Side-chain replacements in a minibinder against a tetratricopeptide repeat protein

The binder covered a mostly helical surface of a tetratricopeptide repeat protein from Nostocales, where aromatic and aliphatic side chains lay among charged ones. The 73-residue minibinder met this surface chiefly through helices 1 and 3. All structures and outcomes here were computed predictions, untested by experiment.

Target sequence: MRRIGCYEEALFSYEKAIKIKIDYSMAWFGCGHALRDLKRYHEAIYCYDKCLELQPDFHWVWYTKARYHTLEGNIDLALESLNEAIELIADRYTELAKTEPIFDALREDIRFQKLIPN

Starting binder: DKELKELMELVQDVAQLYDNLMDDPDATEKAYKKTMKAIEKVIKKAPKGSNIEAFLKMLLKGAKKAYKEKLNQ

The two are predicted to dock like this:
Amino acid sequence: MRRIGCYEEALFSYEKAIKIKIDYSMAWFGCGHALRDLKRYHEAIYCYDKCLELQPDFHWVWYTKARYHTLEGNIDLALESLNEAIELIADRYTELAKTEPIFDALREDIRFQKLIPN
Amino acid sequence: DKELKELMELVQDVAQLYDNLMDDPDATEKAYKKTMKAIEKVIKKAPKGSNIEAFLKMLLKGAKKAYKEKLNQ
Repeated sequence: MRRIGCYEEALFSYEKAIKIKIDYSMAWFGCGHALRDLKRYHEAIYCYDKCLELQPDFHWVWYTKARYHTLEGNIDLALESLNEAIELIADRYTELAKTEPIFDALREDIRFQKLIPN
Repeated sequence: DKELKELMELVQDVAQLYDNLMDDPDATEKAYKKTMKAIEKVIKKAPKGSNIEAFLKMLLKGAKKAYKEKLNQ
């Protein structure tokens, strides 16, 4: 580092931008939850996708997407989303998926069985 | 930022409790109160005026409304 004060100011600016980005993702997540409570799942998924564009490590949003894609009959997208949640926190999301009633529609799919071994 | 990372994990934990509560037609009074109390604890950690705070307050309002509606049944 040739100028410590300049790099410290840049680091502070990037940290502030990251916090703003995380907080923006919460607006999308909130929008998605409002639509979900109205049972408008397709529109809620759009909001969740925008949330994940801003914060791709938001593991609960990935799991929530998997649940609502399942309710919408979008099996491939449900399995992709569930895989993303499991890749982020395997123990948590494999355990949750074992008993999730929404995923009962997936239990005979070999891809689900590979993600969630009995 | 360690503090924000911890807050976001707490947010996801209470979002899970809320979602499970709202999806459970047989949810008990104890489950509603546990969920509302958990949300209230995380609200205290959220930056004032943030979308994080707004989201948590929306969850709390939704849980309270659902609980009142269940009691009137």

Each step was made on, and compared with, the best design at that point, called the parent sequence.

Step 1. Q16L replaced a helix 1 glutamine that lay against target Trp60 and Leu96 and hydrogen-bonded to Arg92. The change was predicted to be strongly affinity-reducing. Leucine kept the packing but could not bond to Arg92, suggesting that the polar contact mattered.

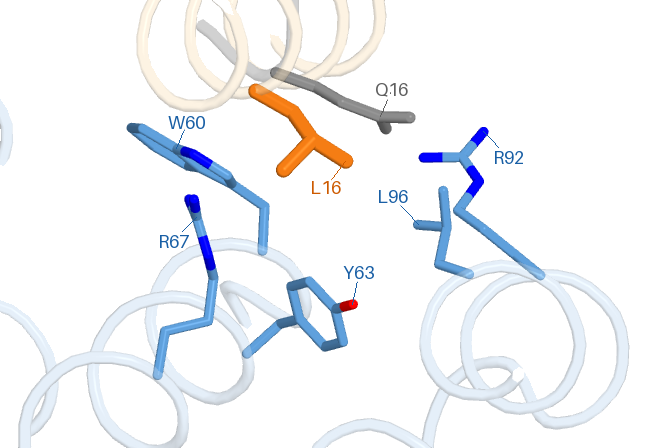
Q16L near target Trp60, Arg92 and Leu96, with the old side chain gray, the new one orange and target residues blue. Throughout, dashed lines are the polar contacts of just the one model drawn; some don't hold up in repeat predictions, and the text doesn't count them.

Step 2. Y18H replaced a helix 1 tyrosine that touched target His33 and hydrogen-bonded to Asp37. In the model it seemed to favor complex formation, and it entered the parent sequence. Histidine made no lasting target contact, and binder Asp19 lost its packing against target Arg36, so the contacts did not explain the gain.

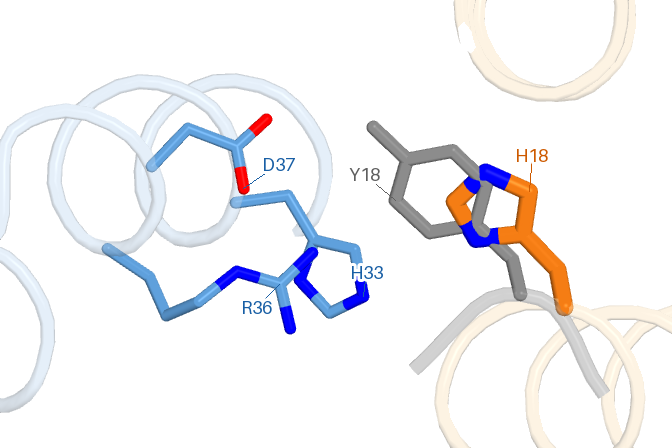
Y18H near target His33, Arg36 and Asp37.

Step 3. E9F+S50A replaced a helix 1 glutamate hydrogen-bonded to target His59 and a loop serine that grazed target Asp23. The variant was predicted to perform worse than the parent sequence. Binder Phe9 only brushed His59, while Ala50 behaved like serine, making the lost bond the likelier cause.

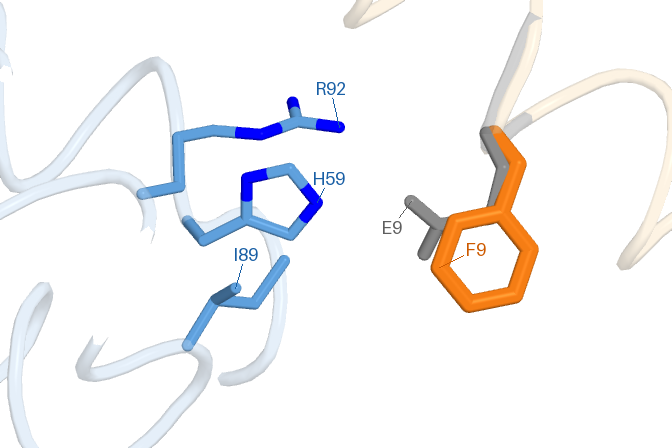
E9F near target His59, Ile89 and Arg92.

Step 4. Q12T+M58F replaced Gln12 of helix 1, which contacted target Phe58, His59 and Trp60 and hydrogen-bonded to the last two, and Met58 of helix 3, which covered target Gly30. Predicted affinity decreased. Threonine lost Trp60 and the hydrogen bonds, binder Glu9 lost target His59, and the new phenylalanine met target His33 and Ala34. The losses around His59 may have been responsible, though neither replacement was isolated.

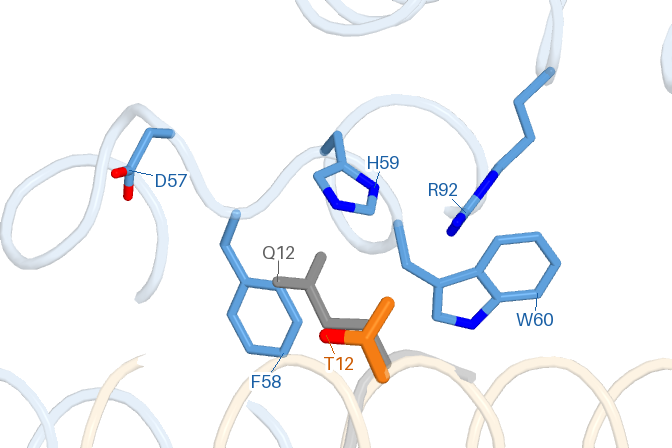
Q12T near target Phe58, His59 and Trp60.

Step 5. L4H+M8R altered helix 1, where leucine touched target Lys19 and Ile22, and methionine touched target Ile22, Met26 and Phe58. The model suggested lower affinity than before. Histidine kept only Lys19; arginine kept Ile22 and formed a salt bridge with target Asp57. That bridge apparently did not repay the lost hydrophobic packing.

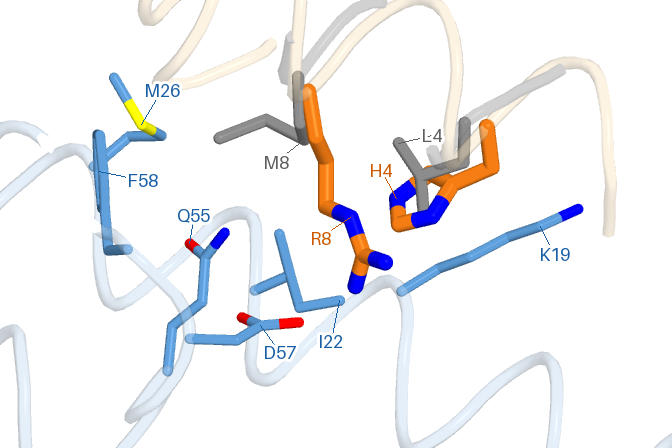
L4H+M8R near target Lys19, Ile22 and Asp57.

Step 6. M8Y alone replaced the methionine spanning target Ile22, Met26 and Phe58. It was modelled as an affinity-reducing change. Tyrosine reached only Ile22, perhaps because a rigid ring followed this patch less well than a flexible nonpolar chain.

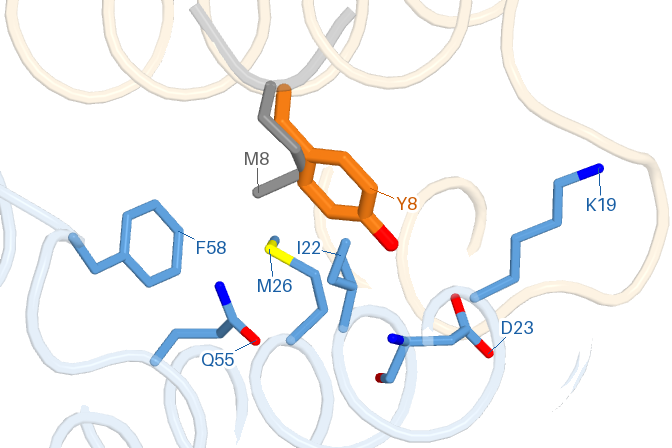
M8Y near target Ile22, Met26 and Phe58.

Step 7. Q12Y+Q16M replaced the glutamine bonded to target His59 and Trp60 and the one bonded to Arg92. The pair seemed to disfavor modelled complex formation heavily. Tyrosine bonded to target Gln55 instead and left Trp60, while methionine retained only Trp60. The missing Arg92 bond echoed step 1, although both replacements could have contributed.

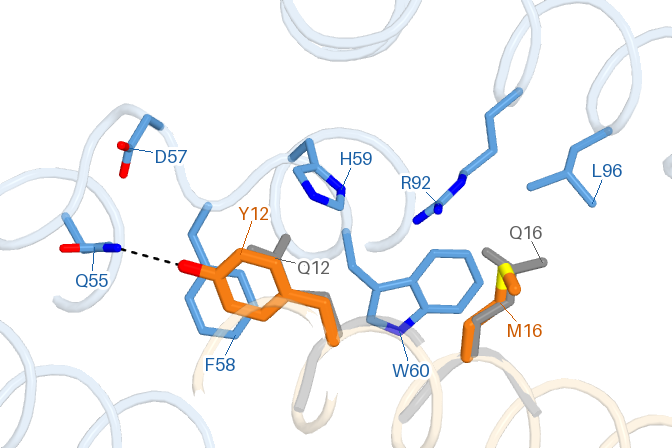
Q12Y+Q16M near target Gln55, His59, Trp60 and Arg92.

Step 8. D23E lengthened the binder's Asp23, a helix 1 residue paired with target Arg67. The variant was predicted to perform on par with the parent sequence and was not kept. Glutamate preserved the salt bridge and added a hydrogen bond to target Tyr68, suggesting that either acid would serve.

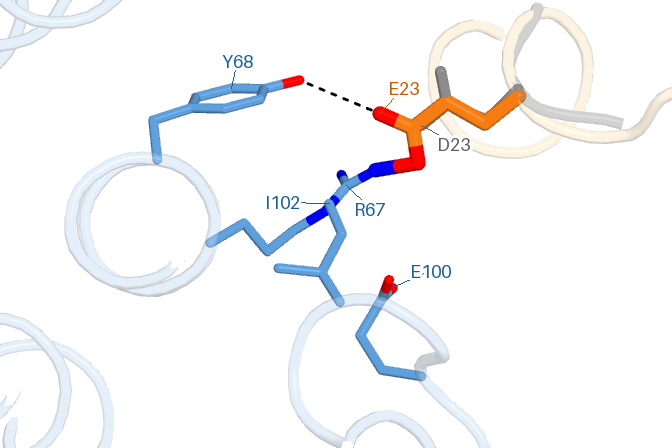
D23E near target Arg67 and Tyr68.

Step 9. D19L+S50R replaced a helix 1 aspartate, hydrogen-bonded to target His33 and Trp60 and paired with Arg36, and the loop serine near target Asp23. Predicted affinity fell sharply. The binder could not be placed reliably, leaving the new contacts unknown. Loss of the aspartate's polar network was a plausible cause, but an effect of the new arginine was not excluded.

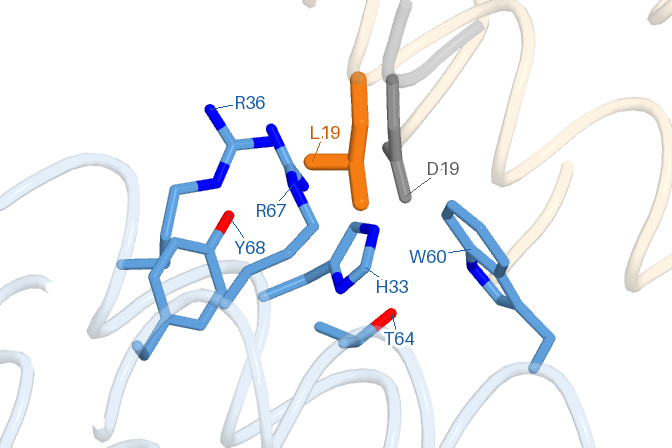
D19L near target His33, Arg36 and Trp60.

Step 10. I52H replaced a helix 3 isoleucine that rested on target Met26 and bonded through its backbone to target Asp23. The model indicated that affinity was left lower. Histidine touched target Ile22, Asp23 and Met26 and hydrogen-bonded to that aspartate, but the backbone bond was gone. The polar ring may have fitted less well despite its wider contact.

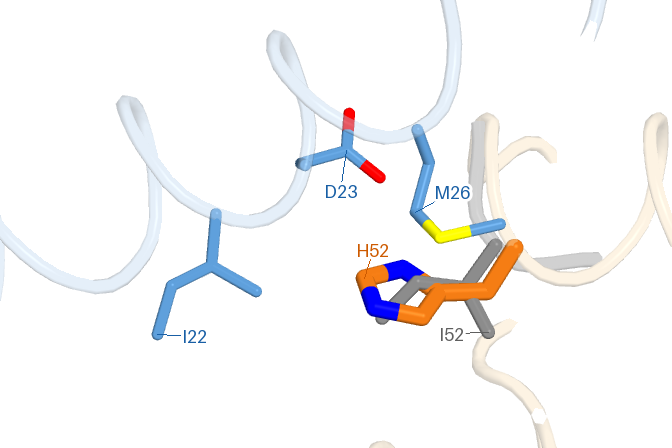
I52H near target Ile22, Asp23 and Met26.

Step 11. L59A shortened a helix 3 leucine that skimmed target His33. The change was computed to be affinity-neutral and was not retained. Alanine had no persistent target contact, consistent with a peripheral position.

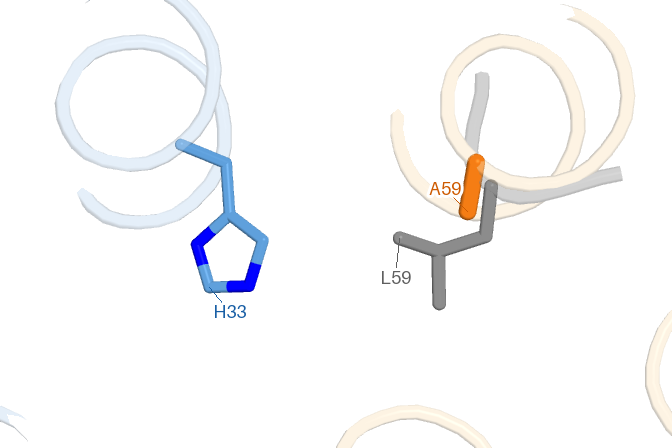
L59A near target His33.

Step 12. A15S added a hydroxyl to a helix 1 alanine lying against target Phe29. It seemed to leave predicted complex formation unaffected, and the parent sequence stood. Serine leaned on target Trp60 instead and was probably small enough to be accommodated.

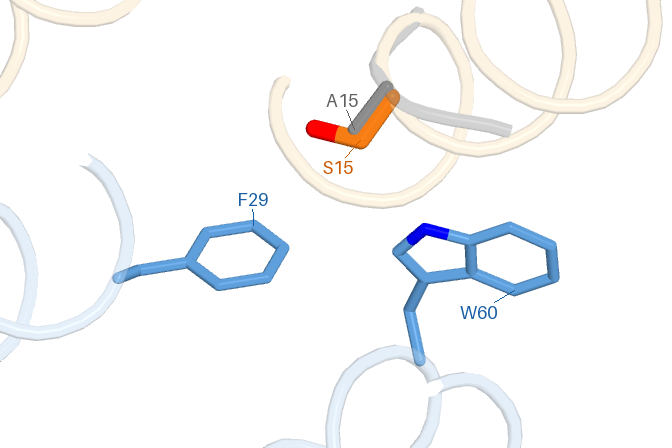
A15S near target Phe29 and Trp60.

Step 13. L59E put a charge in place of the leucine skimming target His33. In the model the variant performed about as well as the parent sequence, which remained unchanged. Glutamate also scarcely reached His33, again implying little role at the interface.

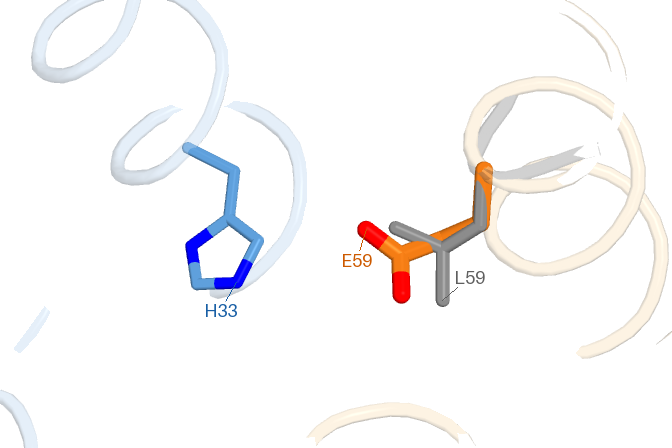
L59E near target His33.

Step 14. E9L+D13S removed two helix 1 acids, the first hydrogen-bonded to target His59 and the second paired with target Arg92. Computed affinity decreased greatly. No dependable arrangement of the complex emerged. Losing both polar links may have unseated the helix, but their shares could not be separated.

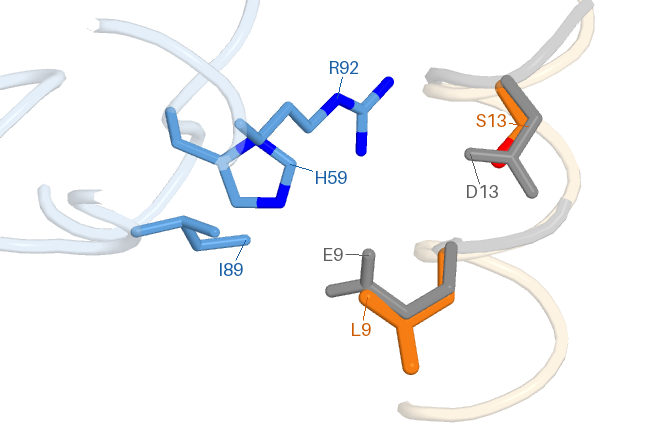
E9L+D13S near target His59 and Arg92.

Step 15. M8Q+D19V replaced the methionine on target Ile22, Met26 and Phe58 and the aspartate linking target His33, Arg36 and Trp60. The model suggested far lower affinity. Glutamine kept Ile22 and bonded to target Gln55, valine merely touched Trp60, and binder Met58 and Leu59 settled against target His33. Lost packing and lost polar bonds probably both counted, in line with steps 6 and 9.

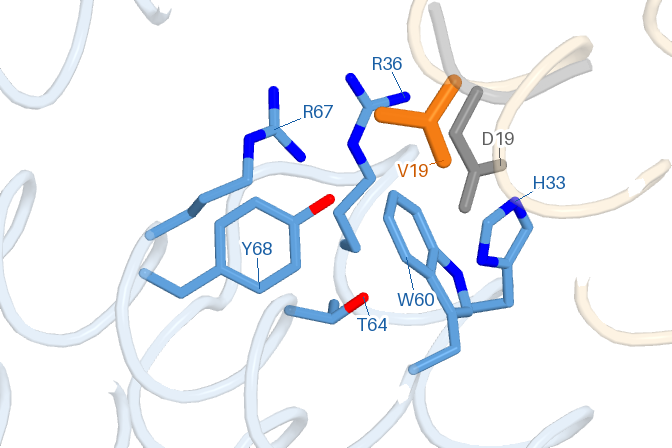
D19V near target His33, Arg36 and Trp60.

Step 16. Q12W replaced the glutamine that touched target Phe58 and bonded to His59 and Trp60. It was predicted to be affinity-neutral and was not adopted. Tryptophan made no hydrogen bonds to the target but spread across its Met26, Phe29, Phe58, His59, Trp60 and Val61. Broader packing seemingly offset the lost bonds.

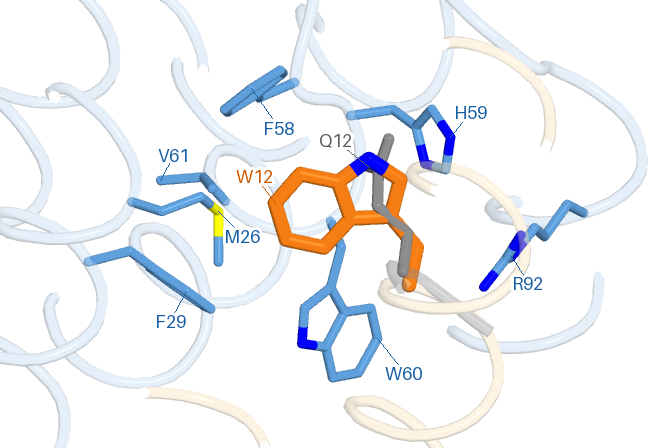
Q12W near target Met26, Phe29, Phe58 and Trp60.

Step 17. E9M+Q12E replaced both binder residues that hydrogen-bonded to target His59. The pair appeared to disfavor complex formation in the model. Binder Glu12 reproduced the glutamine's contacts, whereas Met9 made no stable target contact. The lost bond at position 9 may have been the cost, as may the new charge near the target backbone.

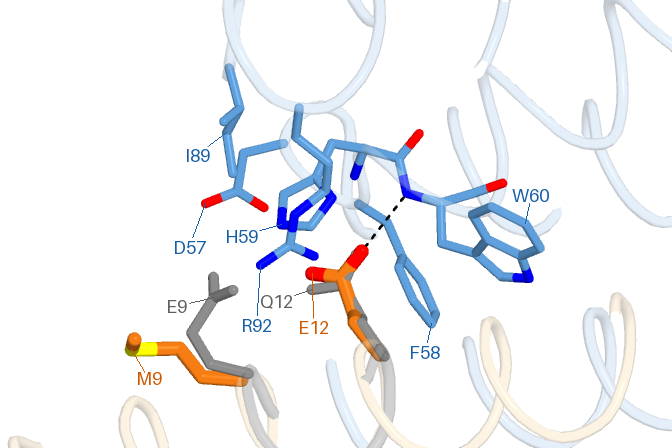
E9M+Q12E near target Phe58, His59 and Trp60.

Step 18. Q16Y+D23E replaced the glutamine bonded to target Arg92 and the aspartate paired with target Arg67. The variant was predicted to perform far worse than the parent sequence. Tyrosine lay against target Trp60 and Leu96 without bonding to Arg92, and glutamate behaved as in step 8. Because D23E alone had been neutral, Q16Y was the probable cause.

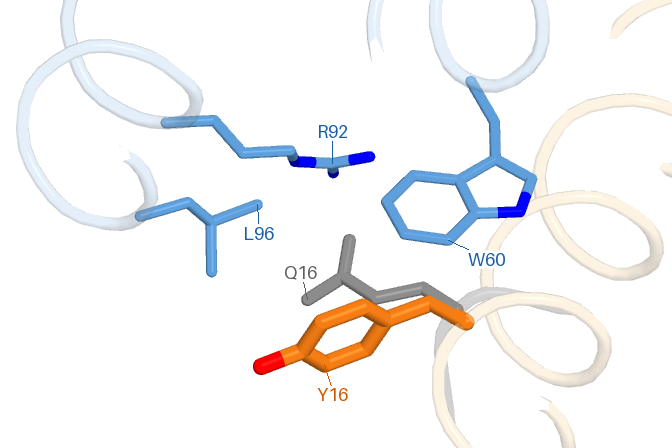
Q16Y near target Trp60, Arg92 and Leu96.

Step 19. Q12N+F55I shortened the glutamine at target Phe58, His59 and Trp60 and replaced a helix 3 phenylalanine covering target Met26, Phe29, Gly30 and His33. Predicted affinity increased, and both replacements were kept. Asparagine retained the packing and the bonds to His59 and the Trp60 backbone, isoleucine gave up only His33, and binder Ala15 gained contact with target Trp60. Smaller side chains may have seated the helices better, but neither could be credited alone.

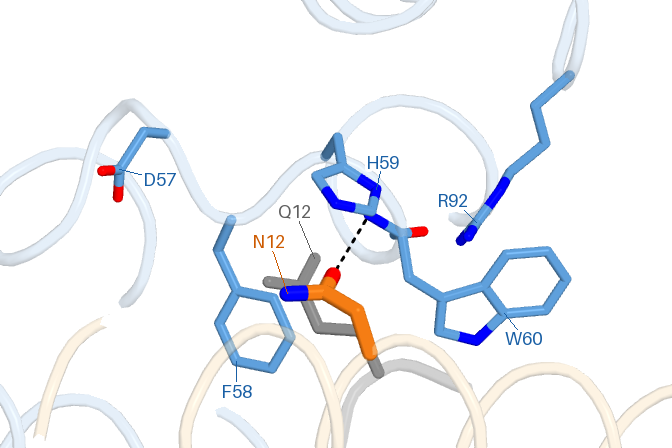
Q12N near target Phe58, His59 and Trp60.

The best design carried Q12N+Y18H+F55I. It was predicted to improve on the starting binder, and its interface was modelled with confidence.

Final binder: DKELKELMELVNDVAQLHDNLMDDPDATEKAYKKTMKAIEKVIKKAPKGSNIEAILKMLLKGAKKAYKEKLNQ

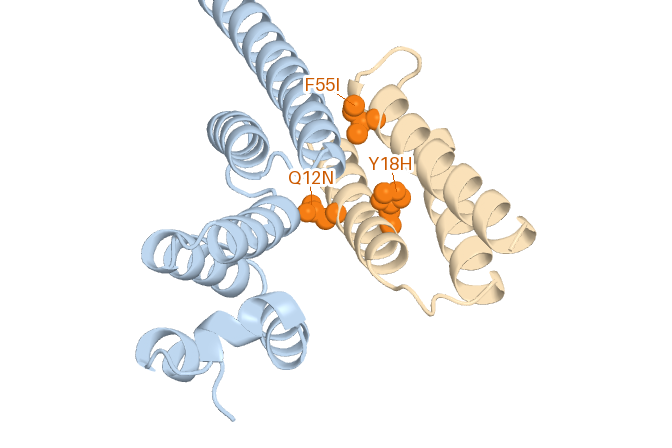
The final complex, with the target pale blue, the binder pale orange and side chains differing from the start as orange spheres.

Overall, the predictions favored a binder whose helix 1 offered polar partners to the target. The clearest case was binder Gln16, bonded to target Arg92: every variant with a nonpolar or aromatic residue there fared far worse. Paired replacements also supported keeping binder Asp19 for target His33, Arg36 and Trp60, binder Glu9 for target His59 and, less certainly, binder Asp13 for target Arg92. Either acid served at binder position 23. Position 12 accepted an amide or tryptophan reaching target Trp60, whereas pairs containing threonine, tyrosine or glutamate there lost ground.

Over the target's hydrophobic patch of Ile22, Met26, Phe29 and Phe58, the predictions favored nonpolar, ring-free side chains: binder Met8 and Ile52 and, on paired evidence, Leu4 and Ile55. They preferred histidine to tyrosine at binder position 18, and tolerated serine at 15 and alanine or glutamate at 59. They argued mainly against putting polar groups on the hydrophobic patch and against trading the polar contacts at binder positions 9, 16 and 19 for hydrophobic ones.